Substitutions in a nanobody directed against a DUF2147 domain-containing protein

The target, a bacterial DUF2147 domain-containing protein, has the sequence: MKKYLVLANFVFFMTQLLSAQSKDAIAGKWENPTKEGRLEIYERDNKFYGKLYWLKNMNDKNGNPKLDEGNPDPTLRNRHILGLEILRKFSYAGENVWDDGEIYDPKSGKIYKCKMTLKDSNTLQIRGYIGFSFLGRTEIWKRVNDAL

The starting binder, a 126-residue nanobody, has the sequence: EVQLVESGGGLVQAGDSLRLSCTASGRIFSDYYMAWFRQAPGKEREFVSVIKLSDGSADYADSVRGRFSISADSAKNTVYLQMNSLKPEDTAVYYCAVIVLRRSLSGLGLSEKIHWGQGTQVTVSS

Co-folded model of the target and the binder:
């Protein structure tokens, strides 16, 4: 009797650890396939977000910081592109999927629906789409480690 | 450069069938999508159907699913929309589109280019 109770508590505890690690596994720093930008993914208010924390080319041709000039809201056009939260409002859907989110493209000023799938601890599949998932495009992003 | 010409529109009665055609001039690659949209008077243009040219897979708006069928003939650079069991609410100008999806130039998102046809009128009387 007692040994089964101890084993049951251990299994329950390990299940809770796996569940928490599963939803938080997407957190961290990621680099796009062309190595032109890096995103930091984090949780806020039970949703997942990503900010553009590094750009290969953060300045325009005149040496000024790139601005969010394509934004449809004219009051936001003077924002720096570096530091923008471009991944927004993803919900963890289980089985390494974060769904129902958005990706903002600062160059076009457009917002696309987006789904993310963690293929392994260092490989993130990001699918942006127009309307429904049939009309979309998939990219593979790689985890980065700033500690070298 | 892609140019699209729709045909096959007309006036029909509720319950009738109609087949729209869209022929593309210019280069069409297998990774393109071809689609139909429609615009009723006083309304925004809305999605109807889409086909992926590489494998022929298709999708539909809920309002037409089961009644409309999209197909492509790659040898003729032509996409078709078979419209069955037509209803007065299907009355609209129907537009063919070619949709090209690319990685955004910034590398952080999706870029789309849509080539539109001139449209063909479909009118369904009750």
């Amino acid at each position: 009797m007692k040994k089964y109770l101890v084993l049951a508590n251990f299994v329950f505890f390990m299940t809770q650890l796996l569940s928490a690690q599963s939803k938080d596994a997407i957190a961290g720093k990621w680099e796009n396939p062309t190595k032109e930008g890096r995103l930091e993914i984090y949780e806020r208010d039970n949703k997942f977000y990503g900010k553009l924390y590094w750009l290969k080319n953060m300045n325009d041709k005149n040496g000024n910081p790139k601005l969010d000039e394509g934004n449809p809201d004219p009051t936001l056009r003077n924002r720096h592109i570096l530091g923008l939260e471009i991944l927004r409002k993803f919900s963890y859907a289980g089985e390494n999927v974060w769904d129902d989110g958005e990706i903002y493209d600062p160059k076009s000023g457009k917002i696309y629906k987006c789904k993310m799938t963690l293929k392994d601890s260092n490989t993130l599949q990001i699918r942006g789409y127009i309307g429904f998932s049939f009309l979309g495009r998939t990219e593979i992003w790689k985890r980065v480690n700033d500690a070298l | 450069e892609v140019q699209l010409v729709e045909s096959g529109g007309g006036l029909v009665q509720a319950g009738d069938s109609l087949r729209l055609s869209c022929t593309a001039s210019g280069r069409i690659f297998s990774d393109y999508y071809m689609a139909w949209f429609r615009q009723a008077p006083g309304k925004e243009r809305e999605f109807v159907s889409v086909i992926k040219l590489s494998d022929g897979s298709a999708d539909y708006a809920d309002s037409v699913r089961g009644r409309f069928s999209i197909s492509a003939d790659s040898a003729k650079n032509t996409v078709y929309l078979q419209m069955n069991s037509l209803k007065p609410e299907d009355t609209a100008v129907y537009y063919c589109a070619v949709i090209v999806l690319r990685r955004s130039l910034s590398g952080l998102g999706l870029s789309e280019k849509i080539h539109w046809g001139q449209g063909t009128q479909v009118t369904v009387s009750s």

The site spans target strands bearing Lys110, Tyr112, Arg137 and Glu139, together with loops that present Lys107, Phe132, Phe134 and Leu135. The binder's CDR1, CDR2 and framework residue Phe47 gather around the two phenylalanines, while CDR3 extends across the strands. Residues are numbered sequentially along each chain, not by an antibody scheme. Every structure and outcome here is computed, and none is measured. Each round modifies the parent sequence, meaning the best design up to that point.

Round 1. The p.Ser106Phe variant, altered in CDR3, is predicted to bind about as tightly as the parent sequence. Serine hydrogen-bonds to target Asp105 and lies against target Lys107, whereas phenylalanine rests on target Leu55 and makes a backbone hydrogen bond to target Asn32. The exchanged contacts appear to balance, and the parent sequence stands.

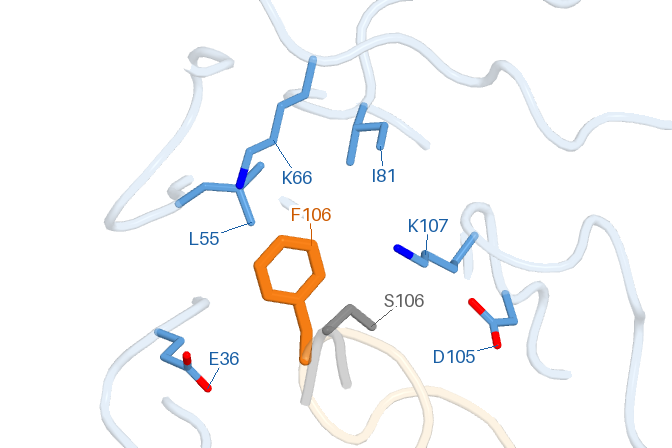
The p.Ser106Phe substitution near target Leu55, Asp105 and Lys107, with the old side chain gray, the new one orange and target residues blue. Here and below, any dashes link polar atoms that lie close in one sampled model; the description keeps to bonds found in a majority of the models.

Round 2. With p.Glu112Asp in CDR3, the binder is expected to outbind the parent sequence. Aspartate preserves glutamate's salt bridge to target Lys110, hydrogen bond to target Tyr112 and contact with target Ile130. It adds packing and a backbone hydrogen bond with that tyrosine, although binder Leu110 loses its own such bond. The shorter acid plausibly draws the loop closer, and it is carried forward.

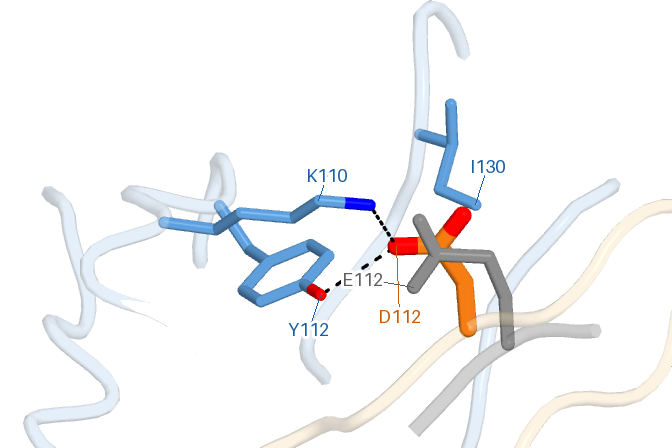
The p.Glu112Asp substitution with target Lys110, Tyr112 and Ile130.

Round 3. For p.Ile99Leu in CDR3, the prediction is a severe impairment. Isoleucine contacts target Leu135, but the leucine variant cannot be placed reliably on the target. Since the residues are isomers, the β-branched shape may matter, either to that contact or to supporting the loop. Isoleucine stays.

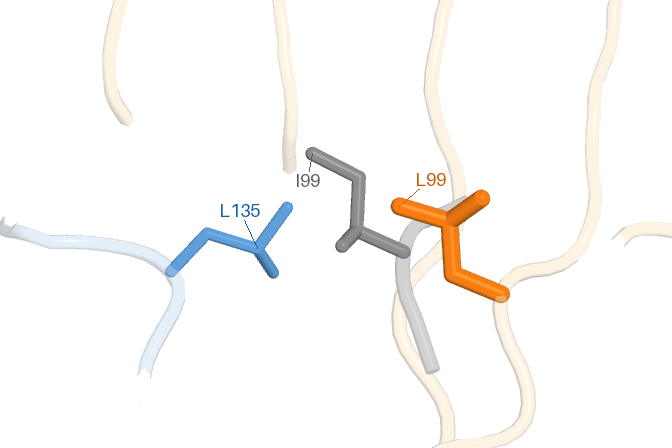
The p.Ile99Leu substitution beside target Leu135.

Round 4. The p.Ser106Asp variant is predicted to bind more tightly than the parent sequence. In the current model, this CDR3 serine only grazes target Glu36 and Asp105, whereas aspartate forms a salt bridge with target Lys66. Binder Leu108 also gains target Leu55, while binder Leu110 leaves target Tyr129. A complementary charge probably offers what neither serine nor phenylalanine can, and the substitution is retained.

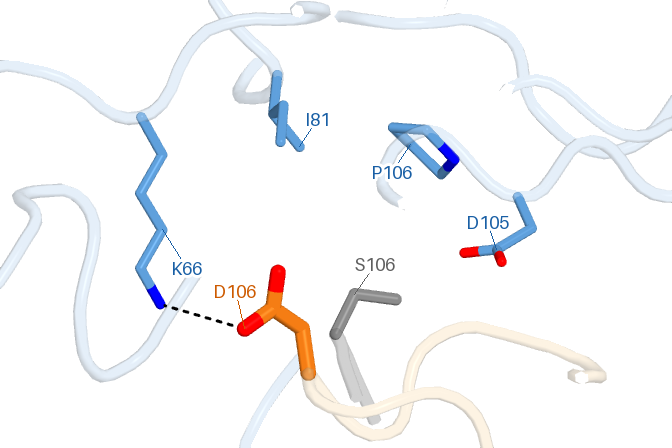
The p.Ser106Asp substitution near target Lys66, Asp105 and Pro106.

Round 5. Carrying p.Leu108Asp in CDR3, the binder is expected to fall far short of the parent sequence. Leucine nestles against target Leu52 and Leu55, and with aspartate no credible complex emerges. Burying a carboxylate among aliphatic side chains would strip it of water without supplying a partner, a likely reason for the loss. The variant is discarded.

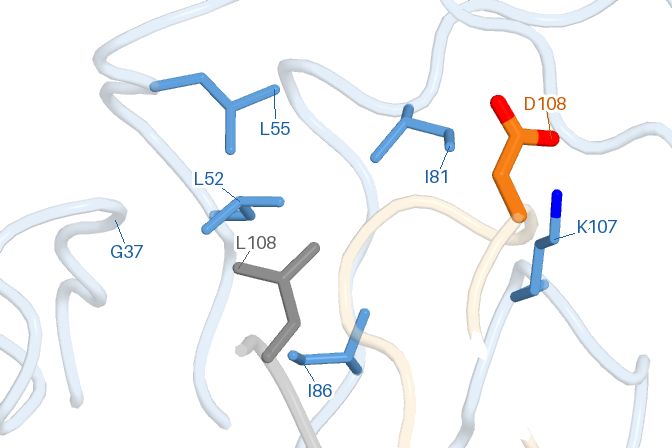
The p.Leu108Asp variant laid onto the earlier design's pose, with target Leu52, Leu55, Ile81 and Ile86.

Round 6. The CDR3 substitution p.Ser111Leu is a probable impairment in the model. Serine merely brushes target Tyr112, and leucine achieves only glancing contact with target Asp105, Ser108 and Tyr112. Meanwhile, binder Leu108 shifts from target Leu55 to Trp141. The added bulk may disturb the loop without finding a pocket, and serine remains.

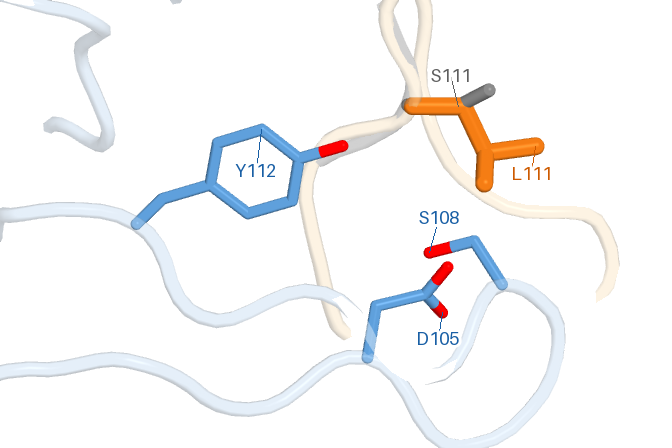
The p.Ser111Leu substitution near target Asp105, Ser108 and Tyr112.

Round 7. The p.Arg103Phe variant, altered in CDR3, is predicted to bind less tightly than the parent sequence. Arginine touches target Thr34 and forms a salt bridge with target Glu139, but sits near the like charge of target Arg137. Phenylalanine spreads over target Ile126, Arg137, Thr138 and Glu139, and that target arginine gains a salt bridge with binder Asp31 and a backbone hydrogen bond with binder Leu101. However, binder Ser104 and Leu105 lose their respective contacts with target Asp105 and Lys107. These losses, with the original salt bridge, apparently outweigh the gains, and the parent sequence stands.

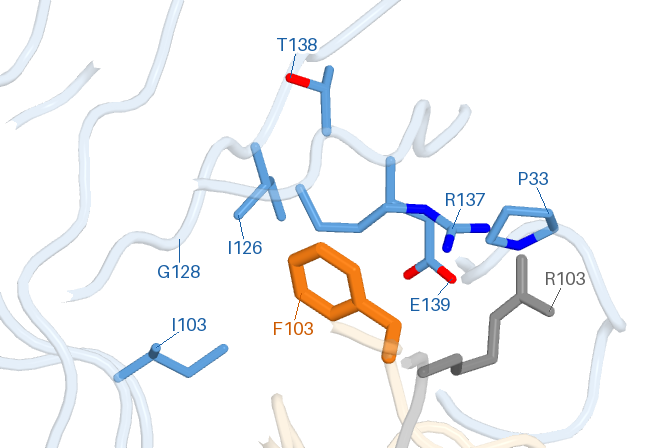
The p.Arg103Phe substitution with target Ile126, Arg137, Thr138 and Glu139.

Round 8. With p.Tyr33Asp in CDR1 and p.Ala58Thr in CDR2, the binder is expected to underperform the parent sequence by a wide margin. Tyrosine lies against target Phe134 and Leu135 and hydrogen-bonds to the backbone of target Phe134 and Gly136, whereas aspartate scarcely reaches the glycine. Alanine skims target Phe134, and threonine makes no consistent contact. Binder Asp59 also loses target Phe132, and binder Lys52 approaches the like charge of target Arg127. Removal of the tyrosine is the likelier cause, although this round cannot separate the substitutions. Neither is kept.

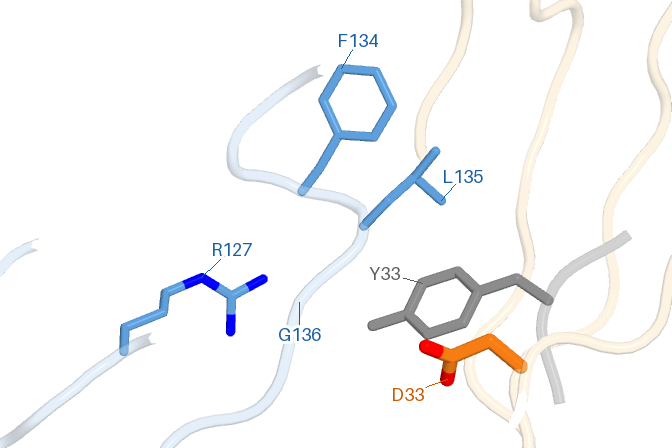
The p.Tyr33Asp substitution with target Phe134, Leu135 and Gly136.

Round 9. For p.Ser57Ile in CDR2, the computed result is a probable impairment. Serine and isoleucine both lie against target Phe134, so the contacts do not explain the difference. Serine is retained.

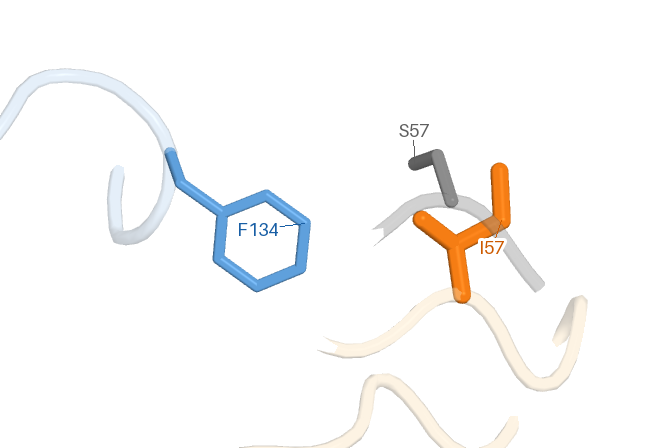
The p.Ser57Ile substitution beside target Phe134.

Round 10. The variant bearing p.Ala58Thr alone is predicted to bind about as tightly as the parent sequence, which is kept. Both alanine and threonine make only marginal contact with target Phe134. This tolerance in CDR2 points to p.Tyr33Asp as the source of the loss in round 8.

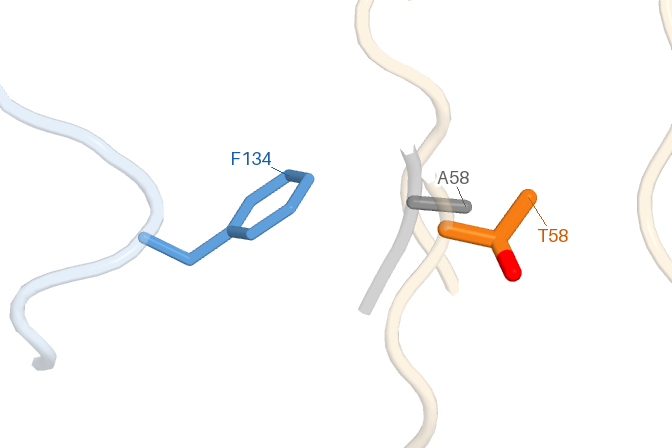
The p.Ala58Thr substitution beside target Phe134.

Round 11. With p.Arg103Phe and p.Leu105Pro together in CDR3, the binder is expected to outbind the parent sequence. Phenylalanine again trades arginine's salt bridge for the surface from target Ile126 to Glu139, and binder Asp31 and Leu101 again engage target Arg137. Proline gives up leucine's contact with target Lys107 but makes backbone hydrogen bonding to target Asn32 and Thr34. Binder Ser104, Gly107 and Leu108 lose contact with target Asp105, Asn32 and Leu52, respectively. Because phenylalanine alone is unfavorable, proline evidently tips the balance, perhaps by stiffening the loop, though its effect on its own is untested. Both substitutions are carried forward.

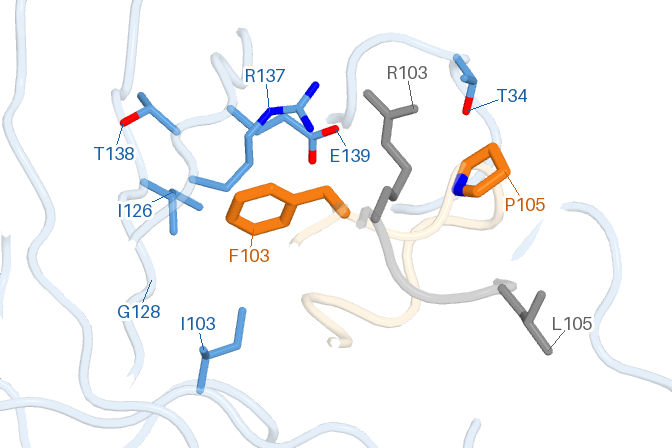
The p.Arg103Phe and p.Leu105Pro substitutions with target Thr34, Ile126, Arg137, Thr138 and Glu139.

Round 12. The CDR3 pair p.Leu101Lys and p.Pro105Gly amounts to a severe predicted impairment. Leucine contacts target Ile130, Leu135 and Gly136 and bonds through the backbone to target Arg137, while proline engages target Asn32 and Thr34. The variant yields no dependable binding arrangement. Lysine could bring charge onto a nonpolar patch beside the arginine, and glycine could loosen the loop, but their contributions cannot be separated. Both are discarded.

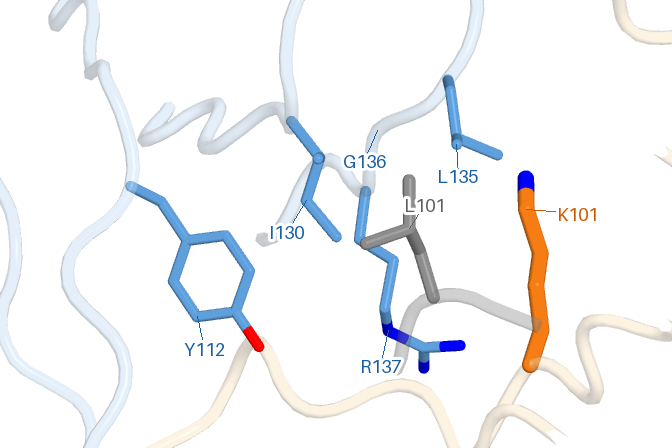
The p.Leu101Lys substitution with target Ile130, Leu135, Gly136 and Arg137.

Round 13. The p.Phe103Leu variant is predicted to bind far less tightly than the parent sequence. At this CDR3 position, leucine keeps target Arg137 and Glu139 but no longer reaches target Ile126 or Thr138. Binder Ser104 and Leu108 lose target Lys107, and binder Asp31 no longer packs against the arginine. Contacts regained by binder Asp106, Leu108 and Leu110 do not compensate. The proline-containing loop seems to need the broad ring, and phenylalanine stays.

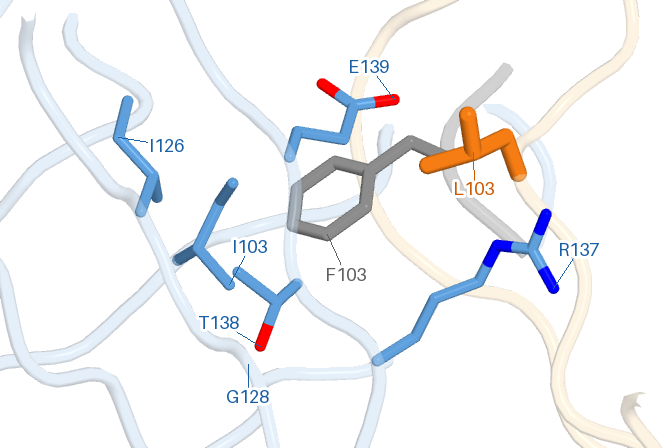
The p.Phe103Leu substitution with target Ile126, Arg137, Thr138 and Glu139.

Round 14. Carrying p.Tyr33Leu in CDR1, the binder is expected to fall well below the parent sequence. Leucine retains target Leu135 but loses tyrosine's packing with target Phe134 and its hydrogen bonds to the target backbone. Binder Ile99 and Leu101 also leave target Leu135, although binder Val50 gains it. As neither aspartate nor leucine serves here, the position probably needs tyrosine's combination of ring and hydroxyl. The parent sequence stands.

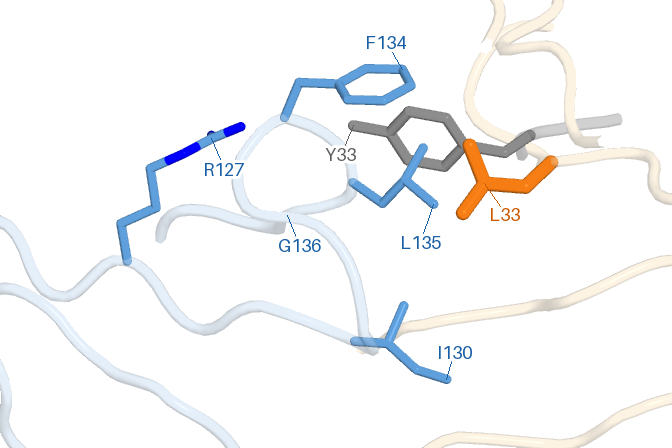
The p.Tyr33Leu substitution with target Phe134, Leu135 and Gly136.

Round 15. The CDR3 substitution p.Leu108Ile is probably neutral in the model. Leucine contacts target Leu55, Ile81 and Lys107; isoleucine keeps the first two and exchanges the lysine for target Leu52 and Pro106. Binder Asp106 also regains its salt bridge with target Lys66. Unlike aspartate, either aliphatic residue appears to suit this patch, and the parent sequence is kept.

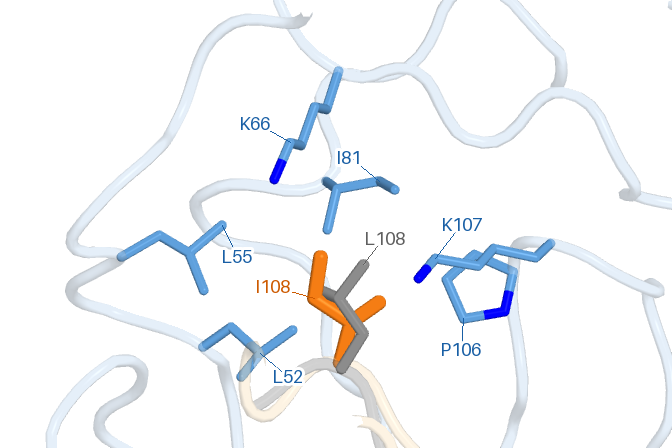
The p.Leu108Ile substitution with target Leu52, Leu55, Ile81, Pro106 and Lys107.

The best design overall comes from round 11 and carries p.Arg103Phe, p.Leu105Pro, p.Ser106Asp and p.Glu112Asp. It is predicted to bind far better than the starting nanobody, with moderate confidence in the modelled interface.

Its sequence is: EVQLVESGGGLVQAGDSLRLSCTASGRIFSDYYMAWFRQAPGKEREFVSVIKLSDGSADYADSVRGRFSISADSAKNTVYLQMNSLKPEDTAVYYCAVIVLRFSPDGLGLSDKIHWGQGTQVTVSS

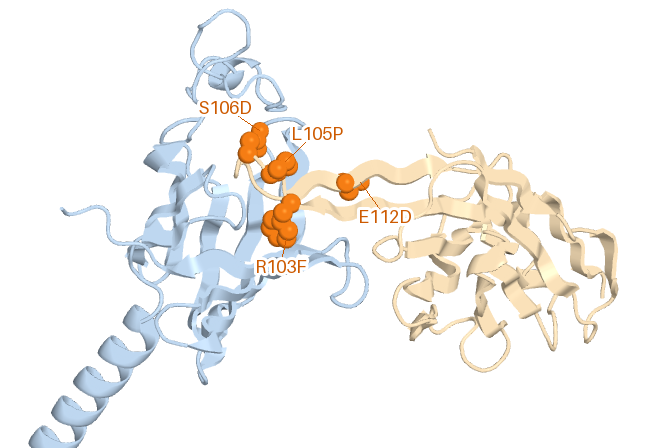
The whole final complex, with the target pale blue, the binder pale orange and side chains that differ from the start shown as orange spheres.

Against this target, the predictions favor binder Tyr33, Ile99 and Leu101 around the loop bearing target Phe134 and Leu135, and leucine or isoleucine at binder position 108 against target Leu55 and Ile81. They favor phenylalanine at binder position 103, across target Arg137 and Glu139, when proline accompanies it at 105. Aspartate is preferred at binder position 112, facing target Lys110 and Tyr112, and at 106, which pairs with target Lys107 in the final model and Lys66 in some others. Binder position 58 tolerates threonine. In the binder, the predictions disfavor aspartate at 33 or 108, leucine at 33, 99 or 103, Lys101 combined with Gly105, and bulky aliphatic replacements for the serines at 57 and 111.